# A nanobody against a DUF306 domain-containing protein

The starting design was a 121-residue nanobody that rested its CDR2, CDR3 and part of its framework against a DUF306 domain-containing protein from Pseudomonadota. All structures and binding outcomes here were computed, not measured.

Target sequence: MQNLLRADNIFAAICFFACTNICEAKGMSTIWYSELSLGGIHHGDSKKIVSEKLGSPDRQDDLRQNKAPRMIYPGLTVWLGENGGSVVFLRSADAKYCTPSDICPGMSFERAKETYTSMKISTRDGDRLSAYFGSPLSFKLIFEVENDRVVAIGAGYLASFDVRPK

Starting nanobody, numbered sequentially: QVQLQESGGGLVQPGGSLRLSCAASGRISSSYDMSWFRQAPGKEREFVAVAFRRTGSLFYADSVQGRFTVSRDDAKNTVYLQMNSLKPEDTAVYYCAIHEIDSRGIIEFYWGQGTQVTVSS

The two are predicted to dock like this:
């Protein structure tokens, strides 16, 4: 018999106990693979699935000049892998493309930190900073923050992408 | 416990080629990705390439795109890195890694010990 404190029981207990009008806020301390999504586009989605969900992009870049292929939508950029065209990384700068936990560009950084409780600040330069939730070397969410507001969110498998405007 | 063993490193002249291998053994889930990272002297470890299991998709760092090719042999749980047109800035210890998703959906990460690649005239 699984103890009440196992993760599966915690999920069921949260849903079960949240049948009232009041639900306690729940932070996420460990990155889940399902969280690597923006606006319903997930890491690993095929190019076909992205097109089915969002329609035709404003522009598609094929593999050129040592750059990853991209599908470019207003406020959302989708980086694809070679040899299958699946989503590797996403960047949202628009409030209609949020994480599964409903953190969106435009929201306060404090709200993002309350949701992703083990977030770490990676750089800080005046009123700008970037932070990540997840692994520093693999799957993560990346937050670009200005004046305590989330201005962009990255999601996927790469620490090397800079989600901030240059 | 997952164990990763890299091989194939060495000394090569600029413009040359090397092929790295990494064999994975031990307890591995059926849903895992295999990747290469590298660390040059005095620098942070950086991503090089990944071969995703579920999609078969390949992805590369901008600095190696077009010169390096990652591939995998799932029957042998082995990932390869073919490195062509090598430059002195490719000099680094190259690390193999596995990323897998456990039964709860949590991402797990395992490293190999690394293999030295030196590109020098």
């Amino acid at each position: 018999m699984q103890n009440l404190l196992r993760a599966d029981n915690i999920f069921a207990a949260i849903c079960f106990f949240a049948c009232t009008n009041i639900c306690e806020a729940k932070g996420m301390s460990t990155i889940w693979y399902s969280e690597l999504s923006l606006g319903g586009i997930h890491h690993g989605d095929s190019k076909k699935i992205v097109s089915e969900k969002l329609g035709s992009p404003d522009r598609q870049d094929d593999l050129r000049q040592n750059k990853a292929p991209r599908m470019i939508y207003p406020g959302l950029t989708v980086w694809l892998g070679e040899n299958g065209g699946s989503v590797v990384f996403l960047r949202s700068a628009d409030a209609k493309y949020c994480t599964p936990s409903d953190i969106c560009p435009g929201m306060s950084f404090e709200r993002a930190k309350e949701t992703y409780t083990s977030m770490k600040i990676s750089t800080r330069d005046g009123d700008r900073l970037s932070a990540y939730f997840g692994s520093p070397l693999s799957f993560k969410l990346i937050f670009e923050v200005e004046n305590d507001r989330v201005v962009a969110i990255g999601a996927g498998y790469l620490a090397s992408f800079d989600v901030r405007p240059k | 416990q997952v164990q990763l063993q890299e091989s194939g490193g060495g000394l090569v002249q600029p413009g040359g080629s090397l092929r790295l291998s990494c064999a994975a053994s031990g307890r591995i889930s059926s849903s895992y990705d295999m990747s290469w990272f590298r660390q040059a002297p005095g620098k942070e470890r950086e991503f090089v390439a990944v071969a995703f299991r579920r999609t078969g998709s390949l992805f590369y760092a901008d600095s190696v795109q077009g010169r390096f090719t990652v591939s995998r042999d799932d029957a042998k749980n082995t990932v390869y890195l073919q490195m062509n047109s090598l430059k002195p800035e490719d000099t680094a210890v190259y690390y193999c890694a596995i990323h897998e998703i456990d039964s709860r959906g949590i991402i797990e990460f395992y490293w190999g010990q690394g293999t030295q690649v030196t590109v020098s005239s």

CDR2 ran alongside the target's Gly81–Ser86 turn, while CDR3 met target Trp32 and Tyr33. Binder Phe47, Val50, Phe52 and His99 gathered around target Tyr157, and framework Phe37 and Trp111 covered target Leu137. Each trial modified the working design, the best so far, and substitutions were kept only if they improved the prediction.

## The aromatic centre and its flanking loops

In the first trial, binder Phe52 to Tyr diminished predicted binding relative to the starting design. Phe52 had nestled among target His43, Val88, Phe139 and Tyr157, and the variant could not be placed reliably. The added hydroxyl probably suited this largely nonpolar site poorly.

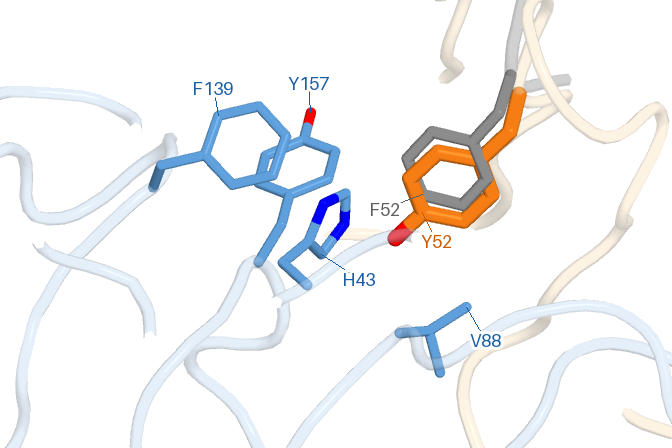
Phe52 to Tyr, with the old side chain gray, the new one orange, and target His43, Val88, Phe139 and Tyr157 blue. Only one of the repeated predictions is pictured each time, with dashes for its possible hydrogen bonds; the text counts only contacts that most of the models share.

Binder Asp33 to Ala with Ile106 to Met greatly weakened modelled binding. Asp33 had only grazed target Phe139, whereas Ile106 lay against target Thr30 and Trp32. With no dependable structure for the pair, neither substitution could be singled out.

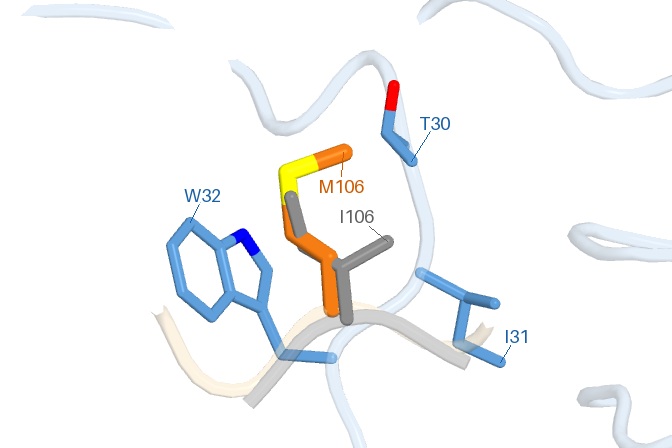
Ile106 to Met beside target Thr30, Ile31 and Trp32.

The binder bearing Arg54 to Phe and Arg104 to Ile was predicted to stick far worse than the working design. Arg54 had hydrogen-bonded to target Tyr33, and Arg104 had leaned on target Trp32. The variant's placement was uncertain, but phenylalanine cannot make that bond, and isoleucine lacks arginine's reach.

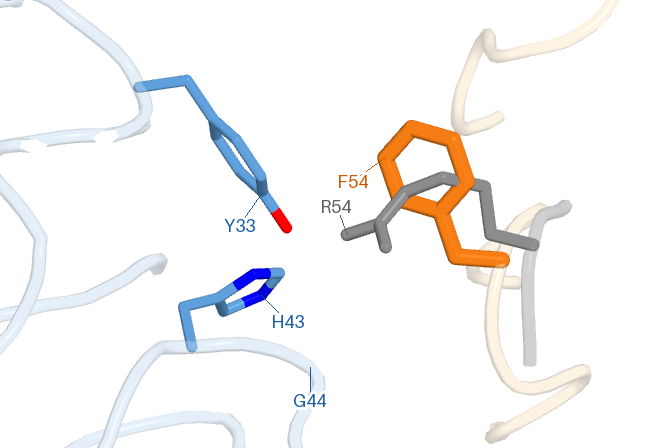
Arg54 to Phe, overlaid on the earlier pose, near target Tyr33, His43 and Gly44.

A variant combining binder Arg54 to Ala and Gly56 to Leu was expected to bind far less tightly. It found no convincing pose. Alanine removed the group that bonded to target Tyr33, while leucine may have strained the loop where glycine had brushed target Asn83.

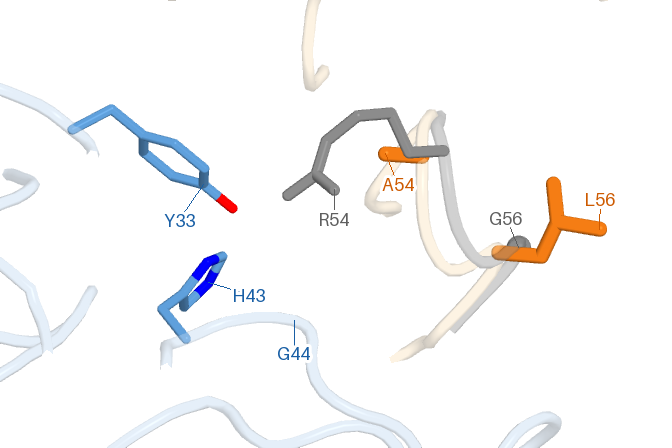
Arg54 to Ala and Gly56 to Leu, overlaid on the earlier pose, near target Tyr33, His43 and Gly44.

With binder Arg54 to His and Ser57 to Tyr in place, predicted engagement was much poorer. The original residues had hydrogen-bonded to target Tyr33 and Ser86, respectively. Histidine may have been too short or tyrosine too bulky, though no trustworthy pose emerged to settle it.

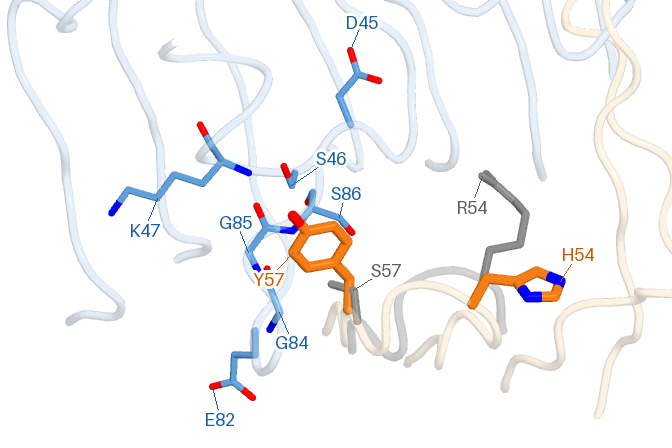
Ser57 to Tyr and Arg54 to His, overlaid on the earlier pose, near target Asp45, Glu82 and Ser86.

Computed affinity fell sharply after binder Ile101 to His and Phe109 to Met. Ile101 had rested on target Tyr33 and Phe109 on target Ser138. A more polar side chain and a more flexible one may have loosened CDR3, but their contacts could not be established.

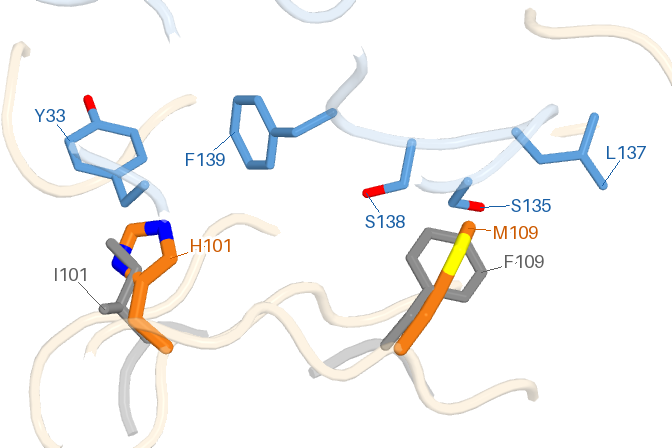
Ile101 to His and Phe109 to Met near target Tyr33, Ser138 and Phe139.

Against the working design, binder Gly56 to Glu with Phe59 to Thr gave greatly diminished predicted binding. Phe59 had covered target Ala68, Val88 and Phe161, a hydrophobic patch probably too broad for threonine. Losing the flexible glycine near target Asn83 may also have mattered, and the pose was unresolved.

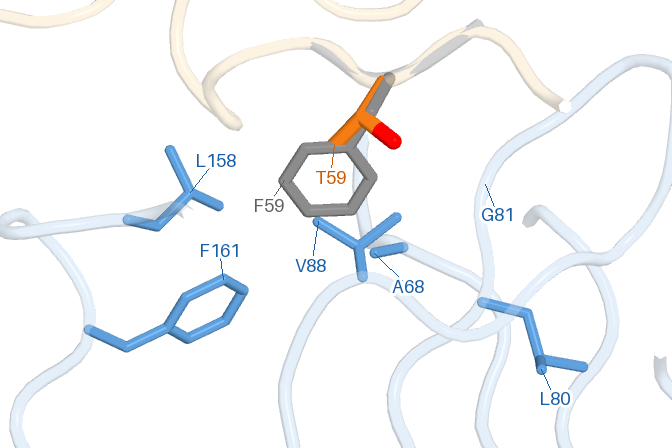
Phe59 to Thr, overlaid on the earlier pose, near target Ala68, Val88 and Phe161.

Binder Leu58 to Arg with Gly105 to Phe severely weakened modelled binding. Both positions had made main-chain hydrogen bonds, to target Glu82 and Tyr33 respectively, and the variant had no reliable placement. A ring replacing glycine could have obstructed that close approach, although the trial did not isolate it.

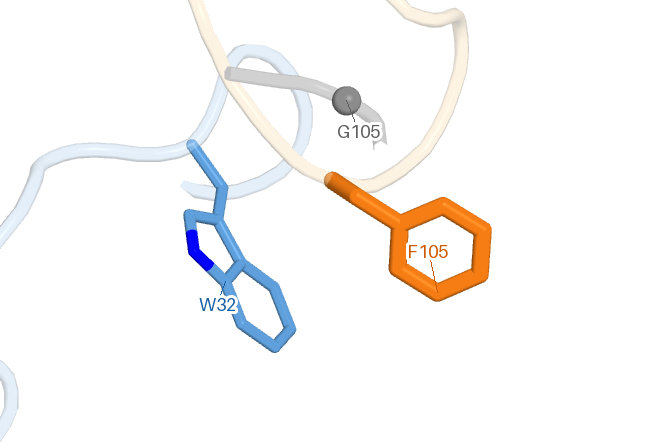
Gly105 to Phe beside target Trp32.

The binder carrying Asp33 to Arg and Val50 to Thr was predicted to hold the target far less well. Val50 had touched target Tyr157, with binder Asp33 at the edge of target Phe139. No clear pose remained; a long cation or a new hydroxyl may have disturbed this aromatic centre.

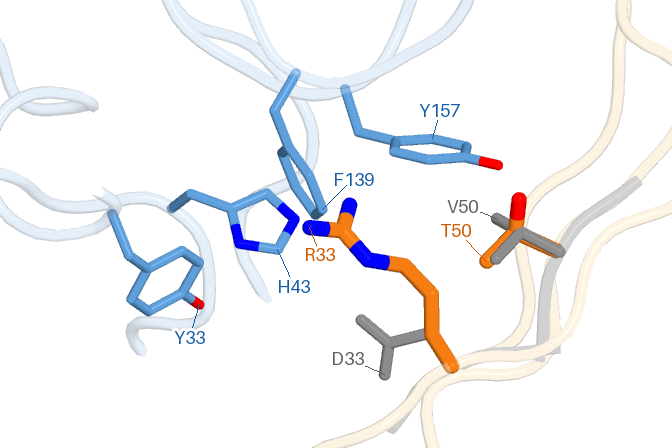
Asp33 to Arg and Val50 to Thr, overlaid on the earlier pose, near target Phe139 and Tyr157.

## Around the target's Gly81–Ser86 turn

The variant with binder Ser57 to Asn and Leu58 to Ser was expected to bind much less tightly. Ser57 had bonded to target Ser86, while Leu58 paired with the backbone of target Glu82 and lay against Asn83. Changing both may have unsettled this stretch, but the model was too uncertain to show how.

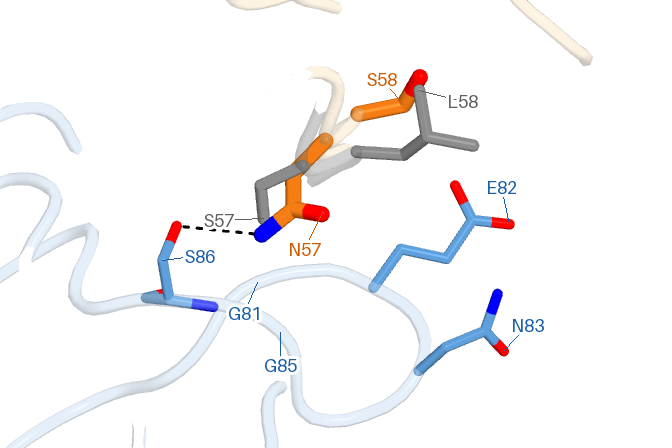
Ser57 to Asn and Leu58 to Ser beside target Glu82, Asn83 and Ser86.

With binder Leu58 to Arg and Ile107 to Val, the target was engaged less well in the prediction. Arg58 kept the backbone bond to target Glu82 but lost the packing against Asn83. The shorter Val107 still reached target Phe139 but no longer Tyr33. Either loss could explain the decline.

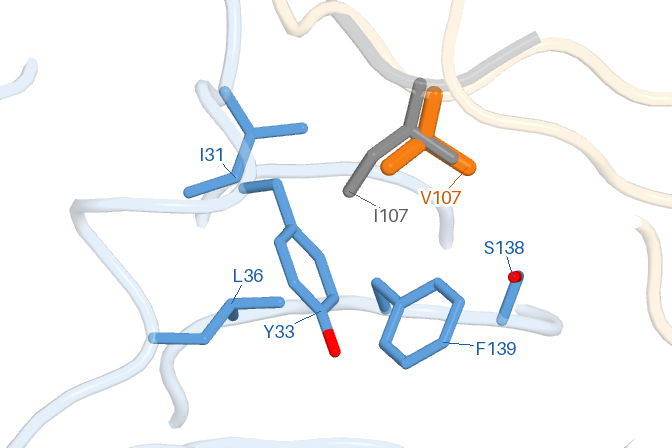
Ile107 to Val near target Tyr33, Leu36 and Phe139.

Predicted affinity improved after binder Ser57 to Asp and Glu100 to Leu, and both entered the working design. Asp57 kept serine's bond to target Ser86, settled against Gly81, Asn83 and Gly84, and hydrogen-bonded to the backbone from Glu82 through Ser86. A turn's backbone amides can cradle a carboxylate, which makes this the likelier source of the gain. Position 100 had no persistent contact before or after, though an indirect contribution remained possible.

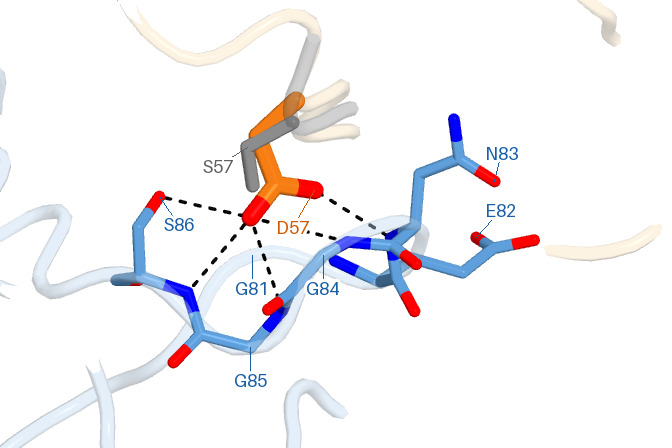
Ser57 to Asp beside target Gly81 through Ser86.

Compared with that new working design, binder Tyr32 to Asn with Leu58 to Thr improved computed binding, and both were carried forward. Thr58 retained the backbone pairing with target Glu82 and exchanged packing on Asn83 for a hydrogen bond, plausibly a good match for that amide. Neither residue at binder position 32 steadily touched the target, so its share was unclear. Elsewhere, binder Gly56 lost a backbone bond to target Asn83, and binder His99 its packing against target Ser138.

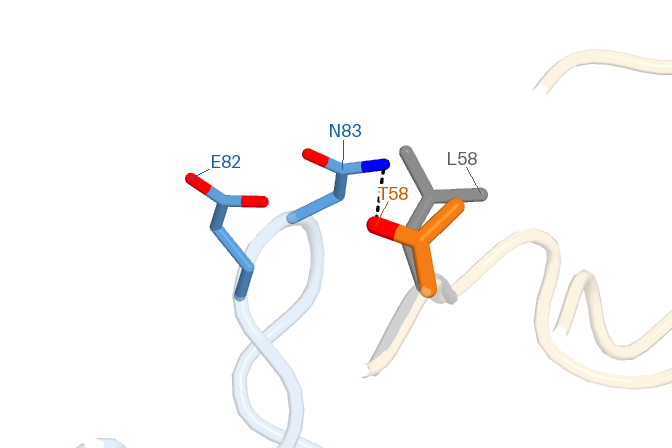
Leu58 to Thr beside target Glu82 and Asn83.

## The CDR3 and CDR2 edges

Binder Ile106 to Ala had essentially no effect on predicted binding and was not kept. Alanine still touched target Trp32, suggesting that this contact did not need isoleucine's bulk.

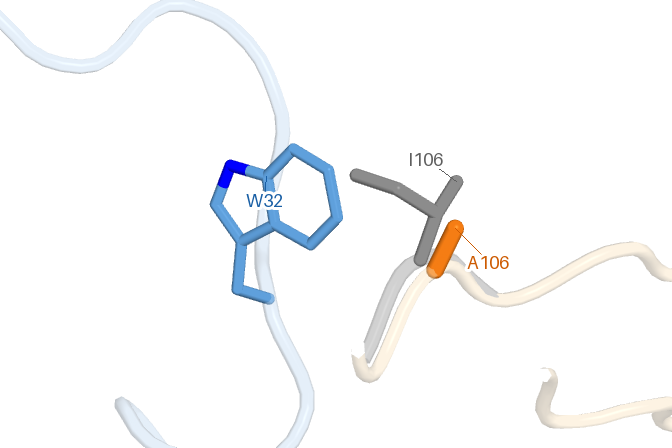
Ile106 to Ala beside target Trp32.

The binder bearing Asp57 to Tyr was predicted to stick far worse than the working design. Aspartate had bonded along the target's Glu82–Ser86 backbone, whereas the tyrosine variant could not be positioned with confidence. A large neutral ring probably could neither fit the turn nor replace those bonds.

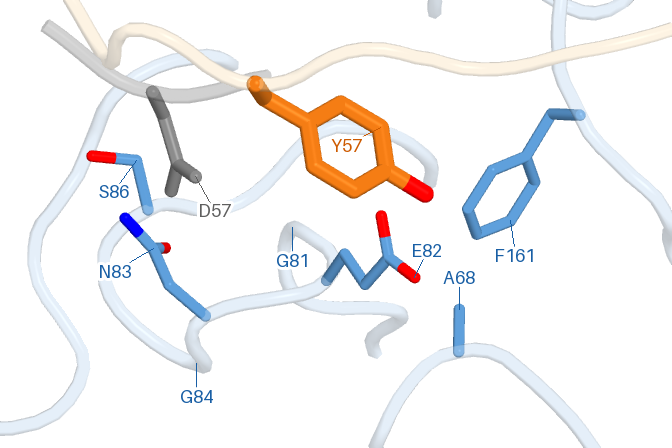
Asp57 to Tyr near target Gly81, Glu82, Asn83, Gly84 and Ser86.

The variant pairing binder Arg53 to Lys with Ile106 to Ala was expected to bind about as tightly as the working design, which stayed unchanged. Neither residue at position 53 made lasting contact, and Ala106 again met target Trp32. Binder Phe59 lost contact with target Phe89 at no evident net cost.

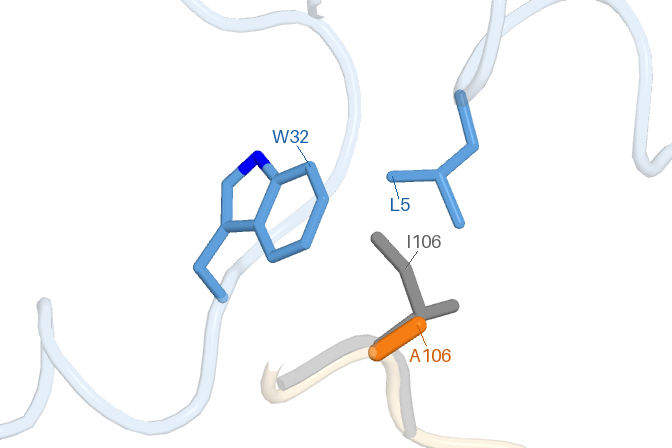
Ile106 to Ala near target Leu5 and Trp32.

With binder Phe109 to Asp in place, modelled engagement improved, and the substitution joined the working design. By this stage Phe109 had no steady partner, whereas aspartate hydrogen-bonded to target Ser135 and Ser138, whose hydroxyls presumably suited a carboxylate better than a ring. Binder His99 switched its hydrogen bond from target Ser138 to Tyr157, and binder Arg104 and Ile106 picked up contacts with target Trp32 and Thr30, respectively.

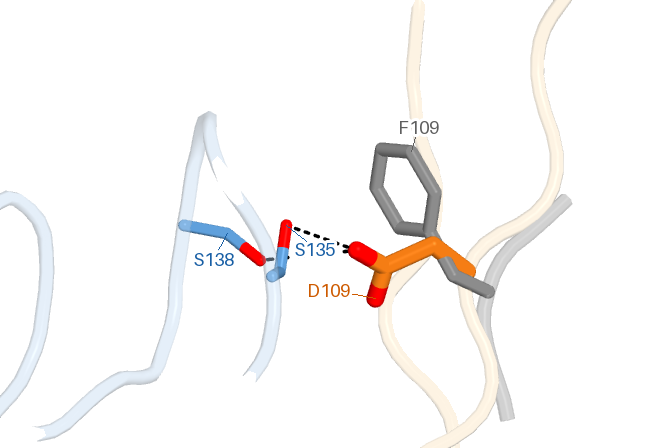
Phe109 to Asp beside target Ser135 and Ser138.

Predicted affinity was about unchanged after binder Asp33 to Thr and Thr58 to Phe, so neither was retained. Thr33 packed against target Phe139, while Phe58 kept the backbone bond to target Glu82 and traded its Asn83 hydrogen bond for packing. Binder Thr55 and Gly56 gained bonds to target Ser86 and Asn83, respectively, and binder Gln65 lost contact with target Leu63. These changes may have offset one another.

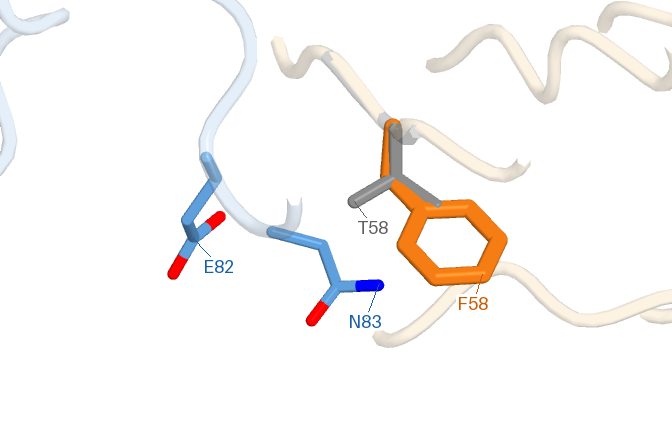
Thr58 to Phe beside target Glu82 and Asn83.

## The whole interface

The best design carried Tyr32 to Asn, Ser57 to Asp, Leu58 to Thr, Glu100 to Leu and Phe109 to Asp. It was predicted to bind far better than the start, with a confidently modelled interface.

Final sequence: QVQLQESGGGLVQPGGSLRLSCAASGRISSSNDMSWFRQAPGKEREFVAVAFRRTGDTFYADSVQGRFTVSRDDAKNTVYLQMNSLKPEDTAVYYCAIHLIDSRGIIEDYWGQGTQVTVSS

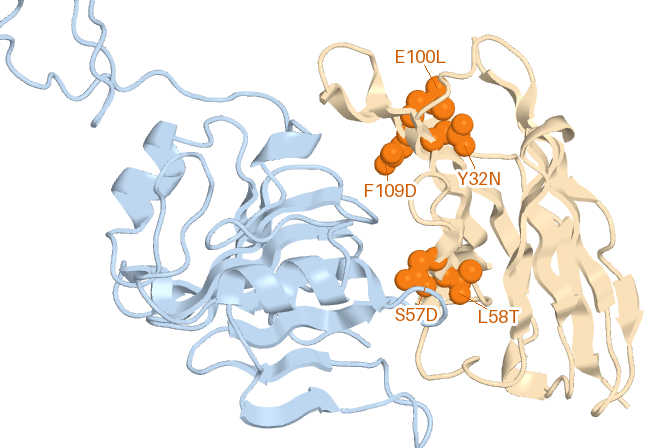
The final complex, with the target pale blue, the binder pale orange and side chains that differ from the start as orange spheres.

The predictions favored short carboxylates facing the target's polar loops: binder Asp57 at the Gly81–Ser86 turn and binder Asp109 beside target Ser135 and Ser138. Binder position 58 paired through its backbone with target Glu82, and the best-ranked variants there also reached Asn83, with either threonine or phenylalanine. At the centre, binder position 52 preferred phenylalanine to tyrosine, while position 106 at the edge tolerated alanine.

The predictions also favored keeping the binder's hydrophobic Val50, Phe59, Ile101 and Ile107, its hydrogen-bonding Arg54, and its Gly56 and Gly105, although that evidence came only from paired substitutions. The clearest things to avoid were a bulky ring at position 57 and an added hydroxyl at position 52.